# Refining a minibinder against a bacteriocin immunity protein

An arginine projected from a helix of the target, a bacteriocin immunity protein from Loigolactobacillus, into a cradle of acidic and nonpolar binder side chains. The starting design, an 88-residue minibinder, covered this arginine and the neighboring surface with its first and third helices.

Target sequence: MMTKQVKVQQLELLTKWALADPAINTDVELVTLLREIQVAAVKGQLFYDDRQQFQPLVSRYTRQHQMRTPTVLTKLLALVRTPRAWSGL

Starting binder: EFRFFFSRSDRREERLFMLMIRWFSEQFDELFGEEIRPRRIMKFLMRKFLEILRRFGGSGSEDEIVDEFIDFMLDFLVRYERRRLENQ

Predicted structure:
């Protein structure tokens, strides 16, 4: 199981990486959500996409960009996935 | 299995499926450094794609159908990634 500290470090690193990527940082909806994740990570806090807003944005991005998805987005999706599955044990 | 009432739609739907499967295979390889077993996963993904097509019933836009299937495949990739991280 990934520790909170490692997960927060990954969120900070991956959001910094994604926000610097010109393929991503021209997409206003993605940038808005990525900045929210980054702000939480900088404060040492986890971010959970409780409203399930992130995945539809990545899906739309993929469709609009010739079925290309930067892997940083997929990794971020995995890190912000709500813990609903583990709470339903 | 794409041989339904929609002869023109059958060809287009098949091309969309194959394009998205190519994307899925590339994502899987890029993320995990392994080649997905196409036979088993192909049948599973095809069944899901047909389910999505039926649910939208020809009233949904192509963009909505594609987004829904990409969502499903991304969910699969995300669940696989989380399982790998837990097993380290």
């Amino acid at each position: 199981m990934m520790t909170k500290q490692v997960k927060v470090q990954q969120l900070e690193l991956l959001t910094k990486w994604a926000l610097a990527d010109p393929a991503i940082n021209t997409d206003v909806e993605l940038v808005t959500l990525l900045r929210e994740i980054q702000v939480a990570a900088v404060k040492g806090q986890l971010f959970y996409d409780d409203r399930q807003q992130f995945q539809p944005l990545v899906s739309r991005y993929t469709r609009q960009h010739q079925m290309r998805t930067p892997t940083v987005l997929t990794k971020l999706l995995a890190l912000v996935r709500t813990p609903r599955a583990w709470s339903g044990l | 299995e794409f041989r339904f009432f929609f002869s023109r739609s059958d060809r287009r739907e098949e091309r969309l499926f194959m394009l998205m499967i190519r994307w899925f295979s590339e994502q899987f390889d890029e993320l995990f450094g392994e080649e997905i077993r196409p036979r088993r996963i192909m049948k599973f993904l095809m069944r899901k794609f047909l389910e999505i097509l039926r649910r939208f019933g020809g009233s949904g836009s192509e963009d909505e159908i594609v987004d829904e299937f990409i969502d499903f495949m991304l969910d699969f990739l995300v669940r696989y990634e989380r399982r790998r991280l837990e097993n380290q």

All structures and binding outcomes here were computed, with no measurements behind them. Each trial made substitutions in the best design so far and was judged against it. Residues belong to the binder unless identified as the target's.

## Trial 1: L31N

The L31N variant was predicted to bind about as tightly as the starting design. In helix 1, leucine had rested against target T71, T74 and K75, whereas asparagine hydrogen-bonded to T74. That bond may have offset the lost packing and contacts surrendered by Q27 and E30. Leucine stayed.

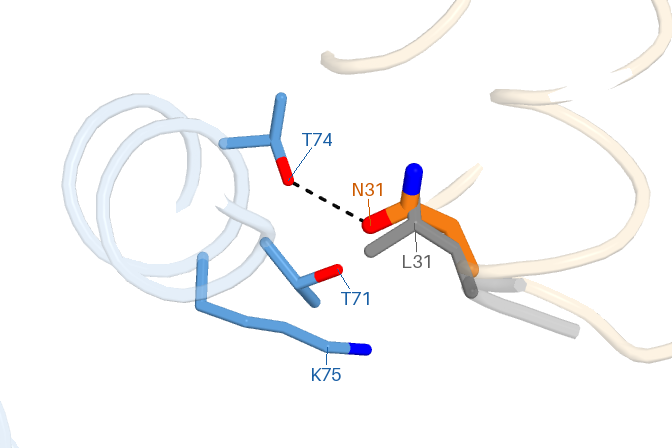
L31N, with the old side chain in gray, the new one in orange, and target T71, T74 and K75 in blue. The close-ups each come from a single predicted structure, whose polar contacts are dashed; the text follows the consensus of the predictions, so the two can differ.

## Trial 2: E26Q

For mutant E26Q, predicted binding was preserved. The helix 1 glutamate had only grazed target R68, and glutamine found no lasting partner, so there was apparently little to lose. Although Q27 gained a hydrogen bond to target T74, the substitution was not kept.

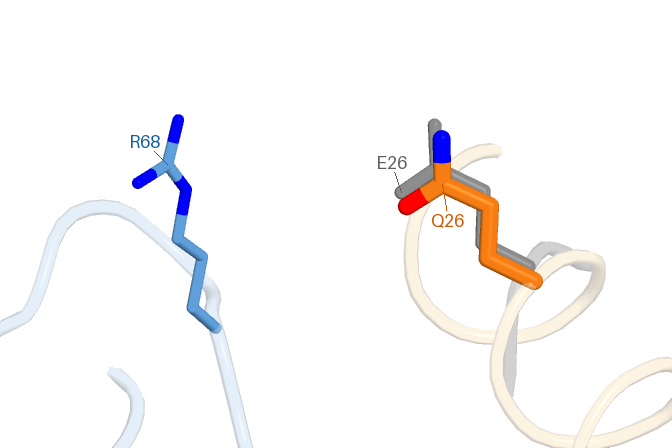
E26Q beside target R68.

## Trial 3: D71Q

Introducing D71Q raised predicted binding. This helix 3 position kept a backbone hydrogen bond with target Q55 and traded its bonds to target S59 for packing on P56 and S59. Meanwhile, D67 left target R63 to bond with that serine. The longer, neutral glutamine may have fitted this surface better, and it was carried forward.

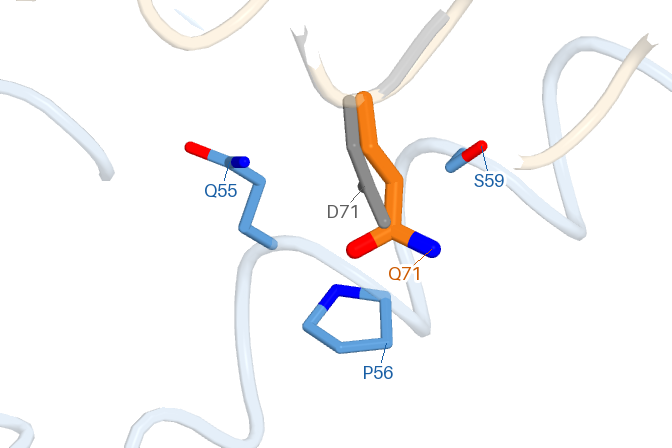
D71Q beside target Q55, P56 and S59.

## Trial 4: I70S

Given I70S, expected binding was greatly diminished. The helix 3 isoleucine had nestled among target S59, T62, R63 and M67. The variant could not be placed reliably, but small, polar serine presumably left that space poorly filled.

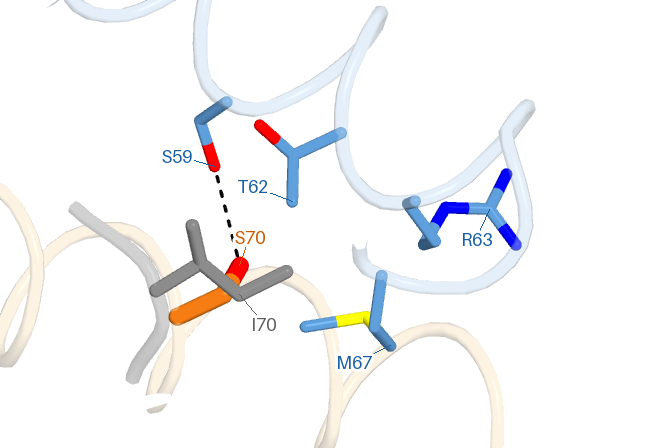
I70S with target S59, T62, R63 and M67.

## Trial 5: D63L + I70Q

With D63L + I70Q in place, modelled binding was weaker. In helix 3, L63 lost the aspartate's salt bridge to target R63, while Q70 retained much of the isoleucine's packing and hydrogen-bonded to target S59. Helix 1 also lost contacts with target M67 and T69. Either substitution could have been responsible, and both were dropped.

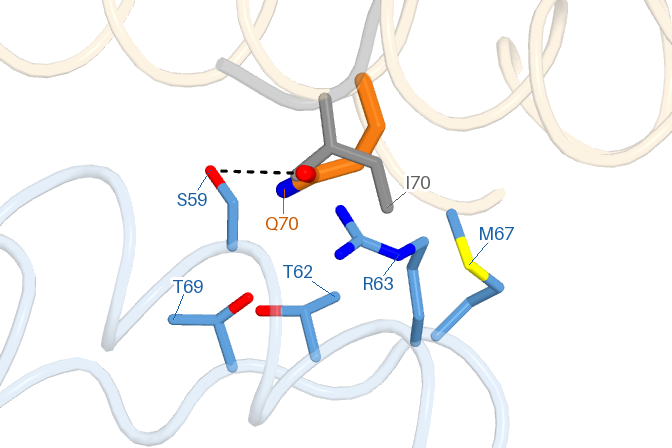
I70Q with target S59, T62, R63, M67 and T69.

## Trial 6: D67W + L74F

The D67W + L74F complex was predicted to hold together far less tightly than that of the best design so far. D67 had hydrogen-bonded to target S59, and L74 had lain against target Q55, V58 and S59. The aromatic rings may have crowded helix 3 off this surface, though no dependable arrangement emerged to show it.

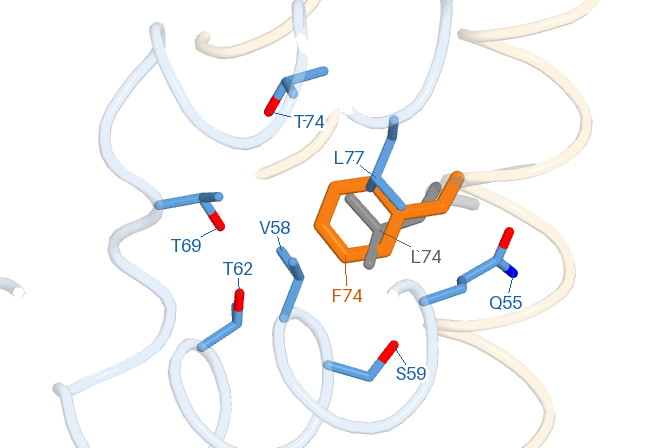
L74F amid target residues including Q55, V58, S59 and L77.

## Trial 7: F5L + R82Q

Mutant F5L + R82Q had essentially unchanged predicted binding. Loop position 5 made no persistent target contact in either form. In helix 3, Q82 still packed against target A78 and R81, with its hydrogen bond moving from the backbone of R81 to that of A78. A positive charge thus seemed dispensable here, but the pair was not adopted.

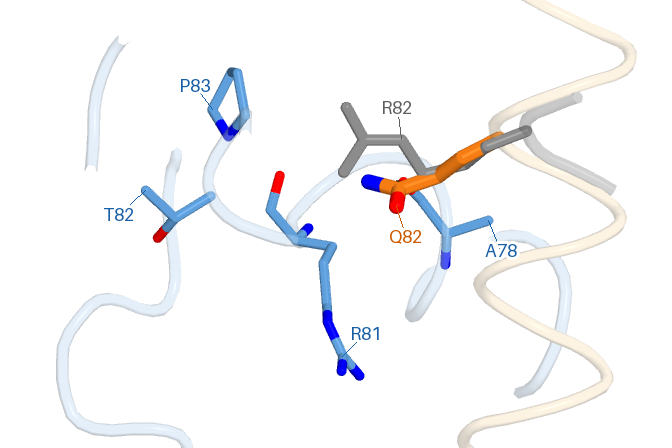
R82Q with target A78, R81, T82 and P83.

## Trial 8: L31M + Q71Y

Introducing L31M + Q71Y lowered computed binding. M31 lost touch with target K75, and Y71 lay against target Q55 and P56 rather than P56 and S59. Elsewhere, L19 left target M67, while D67 regained its salt bridge to target R63. These mixed changes did not single out either substitution.

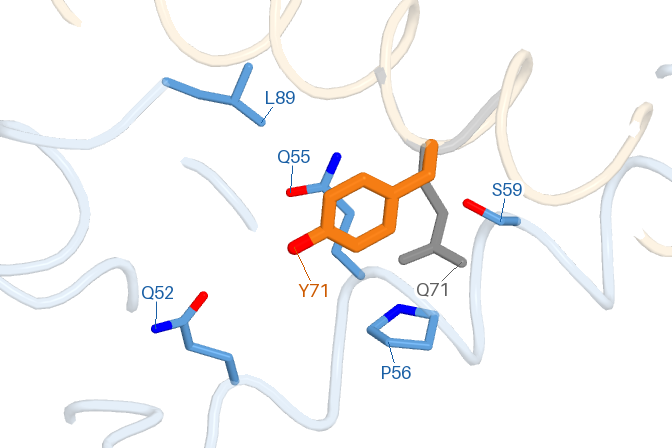
Q71Y near target residues including Q55, P56 and S59.

## Trial 9: D75Q

Given D75Q, binding was expected to diminish. The helix 3 aspartate had formed a salt bridge with target R81. Neutral glutamine instead leaned on target Q55, and R82 also stopped packing against target R81. Losing the charge pair was the likely cost.

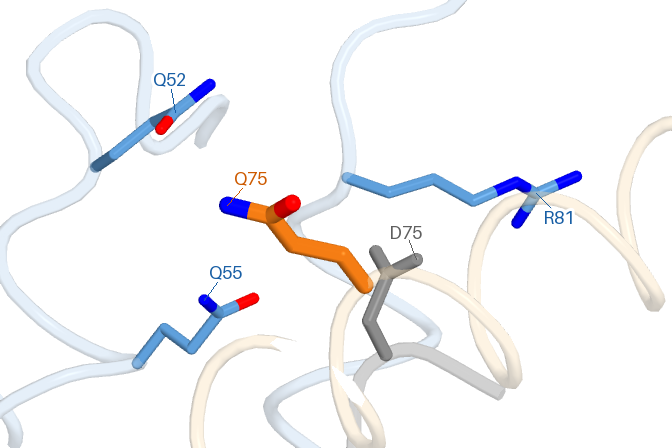
D75Q with target Q52, Q55 and R81.

## Trial 10: E81D

With E81D in place, predicted binding was much weaker. The glutamate, late in helix 3, had rested on target A78. Aspartate keeps the charge but is shorter and less suited to helices. Either difference might have mattered, although the variant's placement was too uncertain to tell.

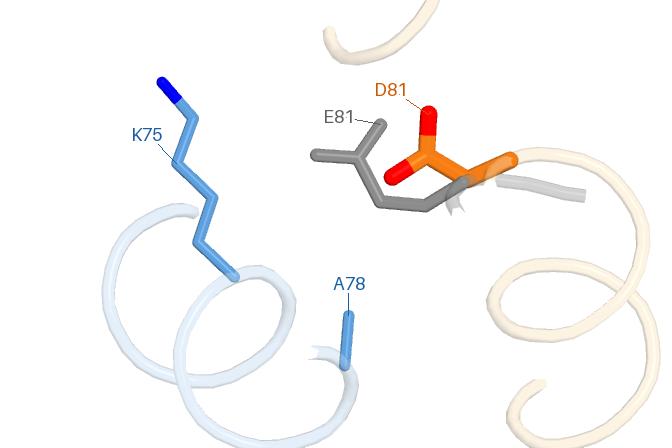
E81D beside target K75 and A78.

## Trial 11: D75H

The D75H variant was predicted to bind far less tightly. Histidine hydrogen-bonded to target R81 but, being mostly neutral, did not replace the salt bridge. R82 also sat close to that target arginine, suggesting repulsion, and I70 lost contact with target R63. Again, position 75 appeared to need its negative charge.

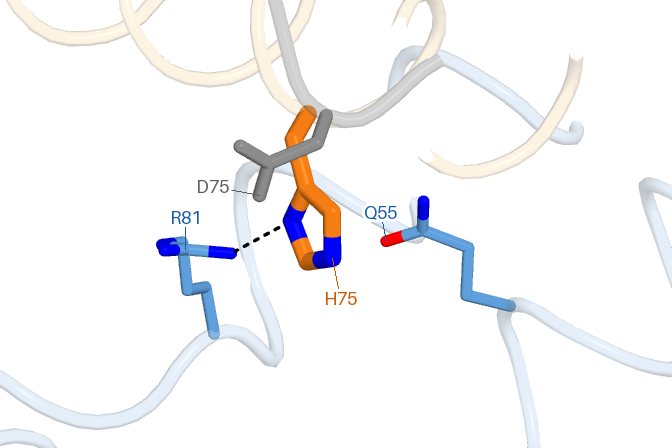
D75H beside target Q55 and R81.

## Trial 12: D63Y

For mutant D63Y, modelled binding was diminished. Tyrosine still lay against target R63, but the salt bridge disappeared. With no other contacts changing, this suggested that packing on the arginine could not stand in for pairing with its charge.

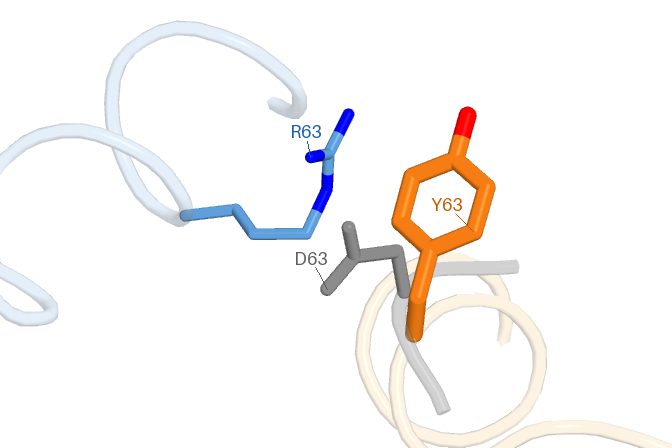
D63Y beside target R63.

## Trial 13: V66Y + D75Q

Introducing V66Y + D75Q sharply lowered predicted binding. In helix 3, V66 had touched target R63 and D75 had paired with target R81, but the variant gave no trustworthy complex. Since D75Q alone had cost less, the bulky tyrosine probably added to the damage.

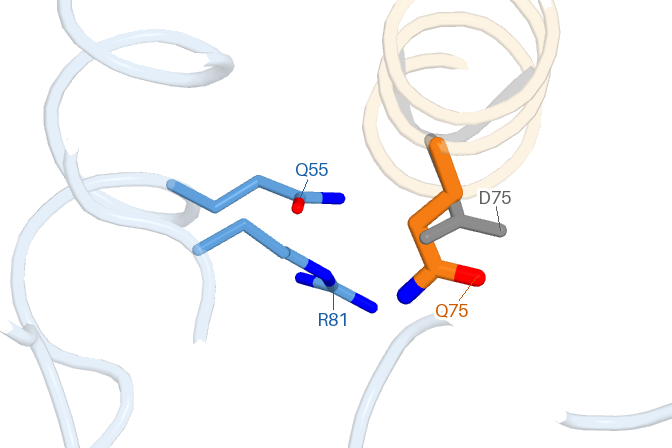
D75Q with target Q55 and R81.

## Trial 14: L74M + R82L

Given L74M + R82L, expected binding fell steeply. M74 touched target L77 in place of S59, and D67 lost its hydrogen bonds to that serine. L82 merely brushed target A78 and R81, without the arginine's hydrogen bond to the backbone. Lost polar contacts may have contributed, but the two substitutions' effects could not be separated.

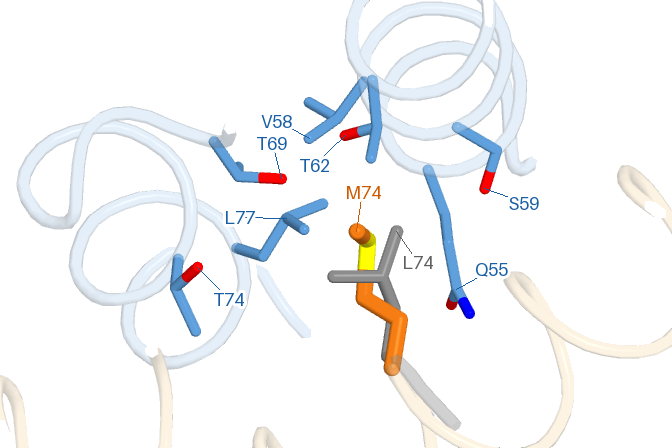
L74M amid target residues including Q55, V58, S59 and L77.

## Trial 15: E81L

With E81L in place, predicted binding was stronger than for the best design so far. Leucine kept the contact with target A78 and added target K75. Elsewhere, D67 recovered its salt bridge to target R63, and L74 reached target L77. Together with E81D, this suggested that position 81 benefited from nonpolar surface more than from charge. E81L was carried forward alongside D71Q.

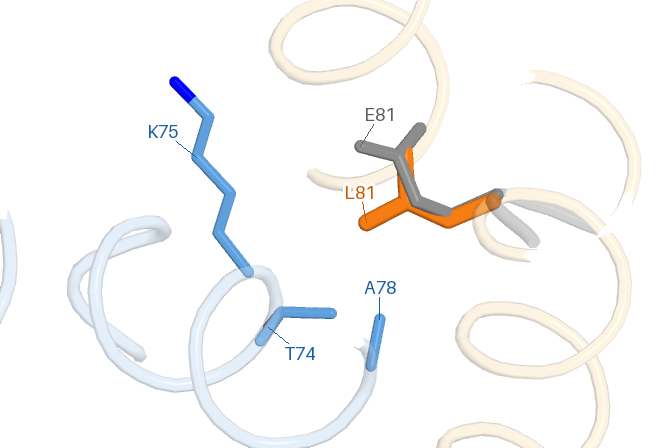
E81L with target T74, K75 and A78.

## Trial 16: W23D + V78F

The W23D + V78F complex was computed to be far less tightly bound. In helix 1, W23 had covered target T62 and M67 and hydrogen-bonded to T69. In helix 3, V78 had fitted against target L77, A78 and R81. One site lost bulk while the other gained it, and without a reliable structure the cause remained open.

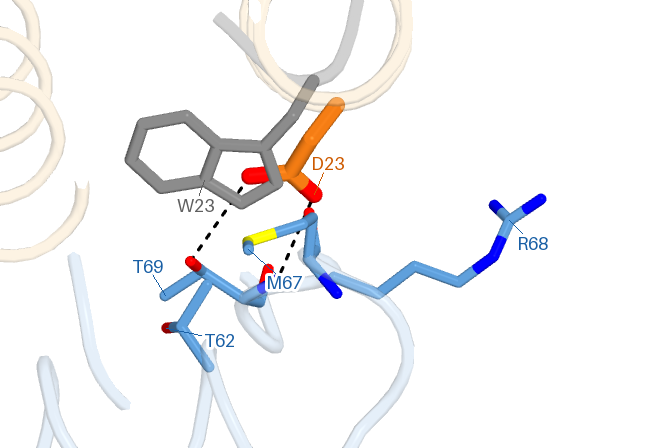
W23D with target T62, M67, R68 and T69.

## Trial 17: W23D + L85M

For mutant W23D + L85M, predicted binding was enhanced. D23 lay along target loop residues M67, R68 and T69, hydrogen-bonding to the threonine's side chain and backbone. Near the end of helix 3, where leucine had only skimmed the target, M85 packed against target A78 and L79 and formed a backbone-to-backbone hydrogen bond with target M2.

Both substitutions were kept, though neither could be credited alone. Because W23D was tolerated here, V78F became the likelier source of the previous trial's loss.

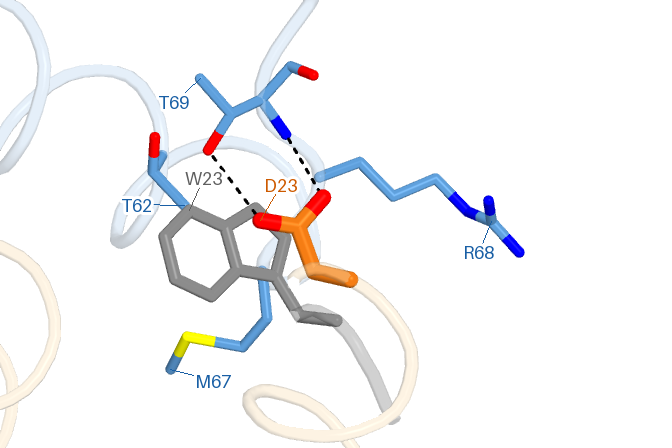
W23D beside target T62, M67, R68 and T69.

## Trial 18: E26R

Introducing E26R left predicted binding intact. E26 had by now formed a salt bridge with target R68. Arginine put like charges together, but it packed on that residue and hydrogen-bonded to the backbone of target T69, while D23 lost some contact with the threonine. The gains and losses may have cancelled, and glutamate stayed.

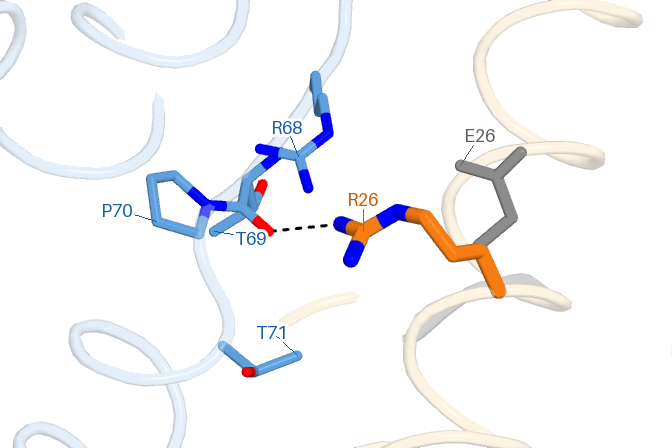
E26R with target R68, T69, P70 and T71.

## The resulting design and what the target wants

The best design overall carried W23D + D71Q + E81L + L85M. It was predicted to bind far better than the starting design, with a confidently modelled interface.

Final binder: EFRFFFSRSDRREERLFMLMIRDFSEQFDELFGEEIRPRRIMKFLMRKFLEILRRFGGSGSEDEIVDEFIQFMLDFLVRYLRRRMENQ

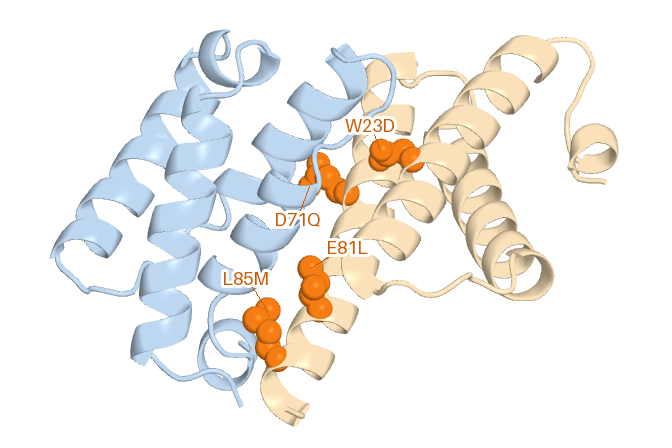
The whole final complex, with the target in pale blue, the binder in pale orange, and side chains that differ from the start as orange spheres.

The predictions favored a nonpolar stripe along helix 3, with I70, L74, V78 and L81 lying against the target's helices. They also favored acidic partners for the target's arginines: D63 for target R63, joined there by D67, and D75 for target R81. Glutamine suited position 71, beside target P56 and S59. D23 on the target loop and M85 against target A78 and L79 were favored as a pair, while positions 26, 31 and 82 accepted some polar alternatives.

The predictions argued against removing the charge at 63 or 75, and against short polar side chains at 70 or 81. Aromatic rings at 66, 67, 71, 74 and 78 also looked unfavorable, although each was tried only alongside another substitution.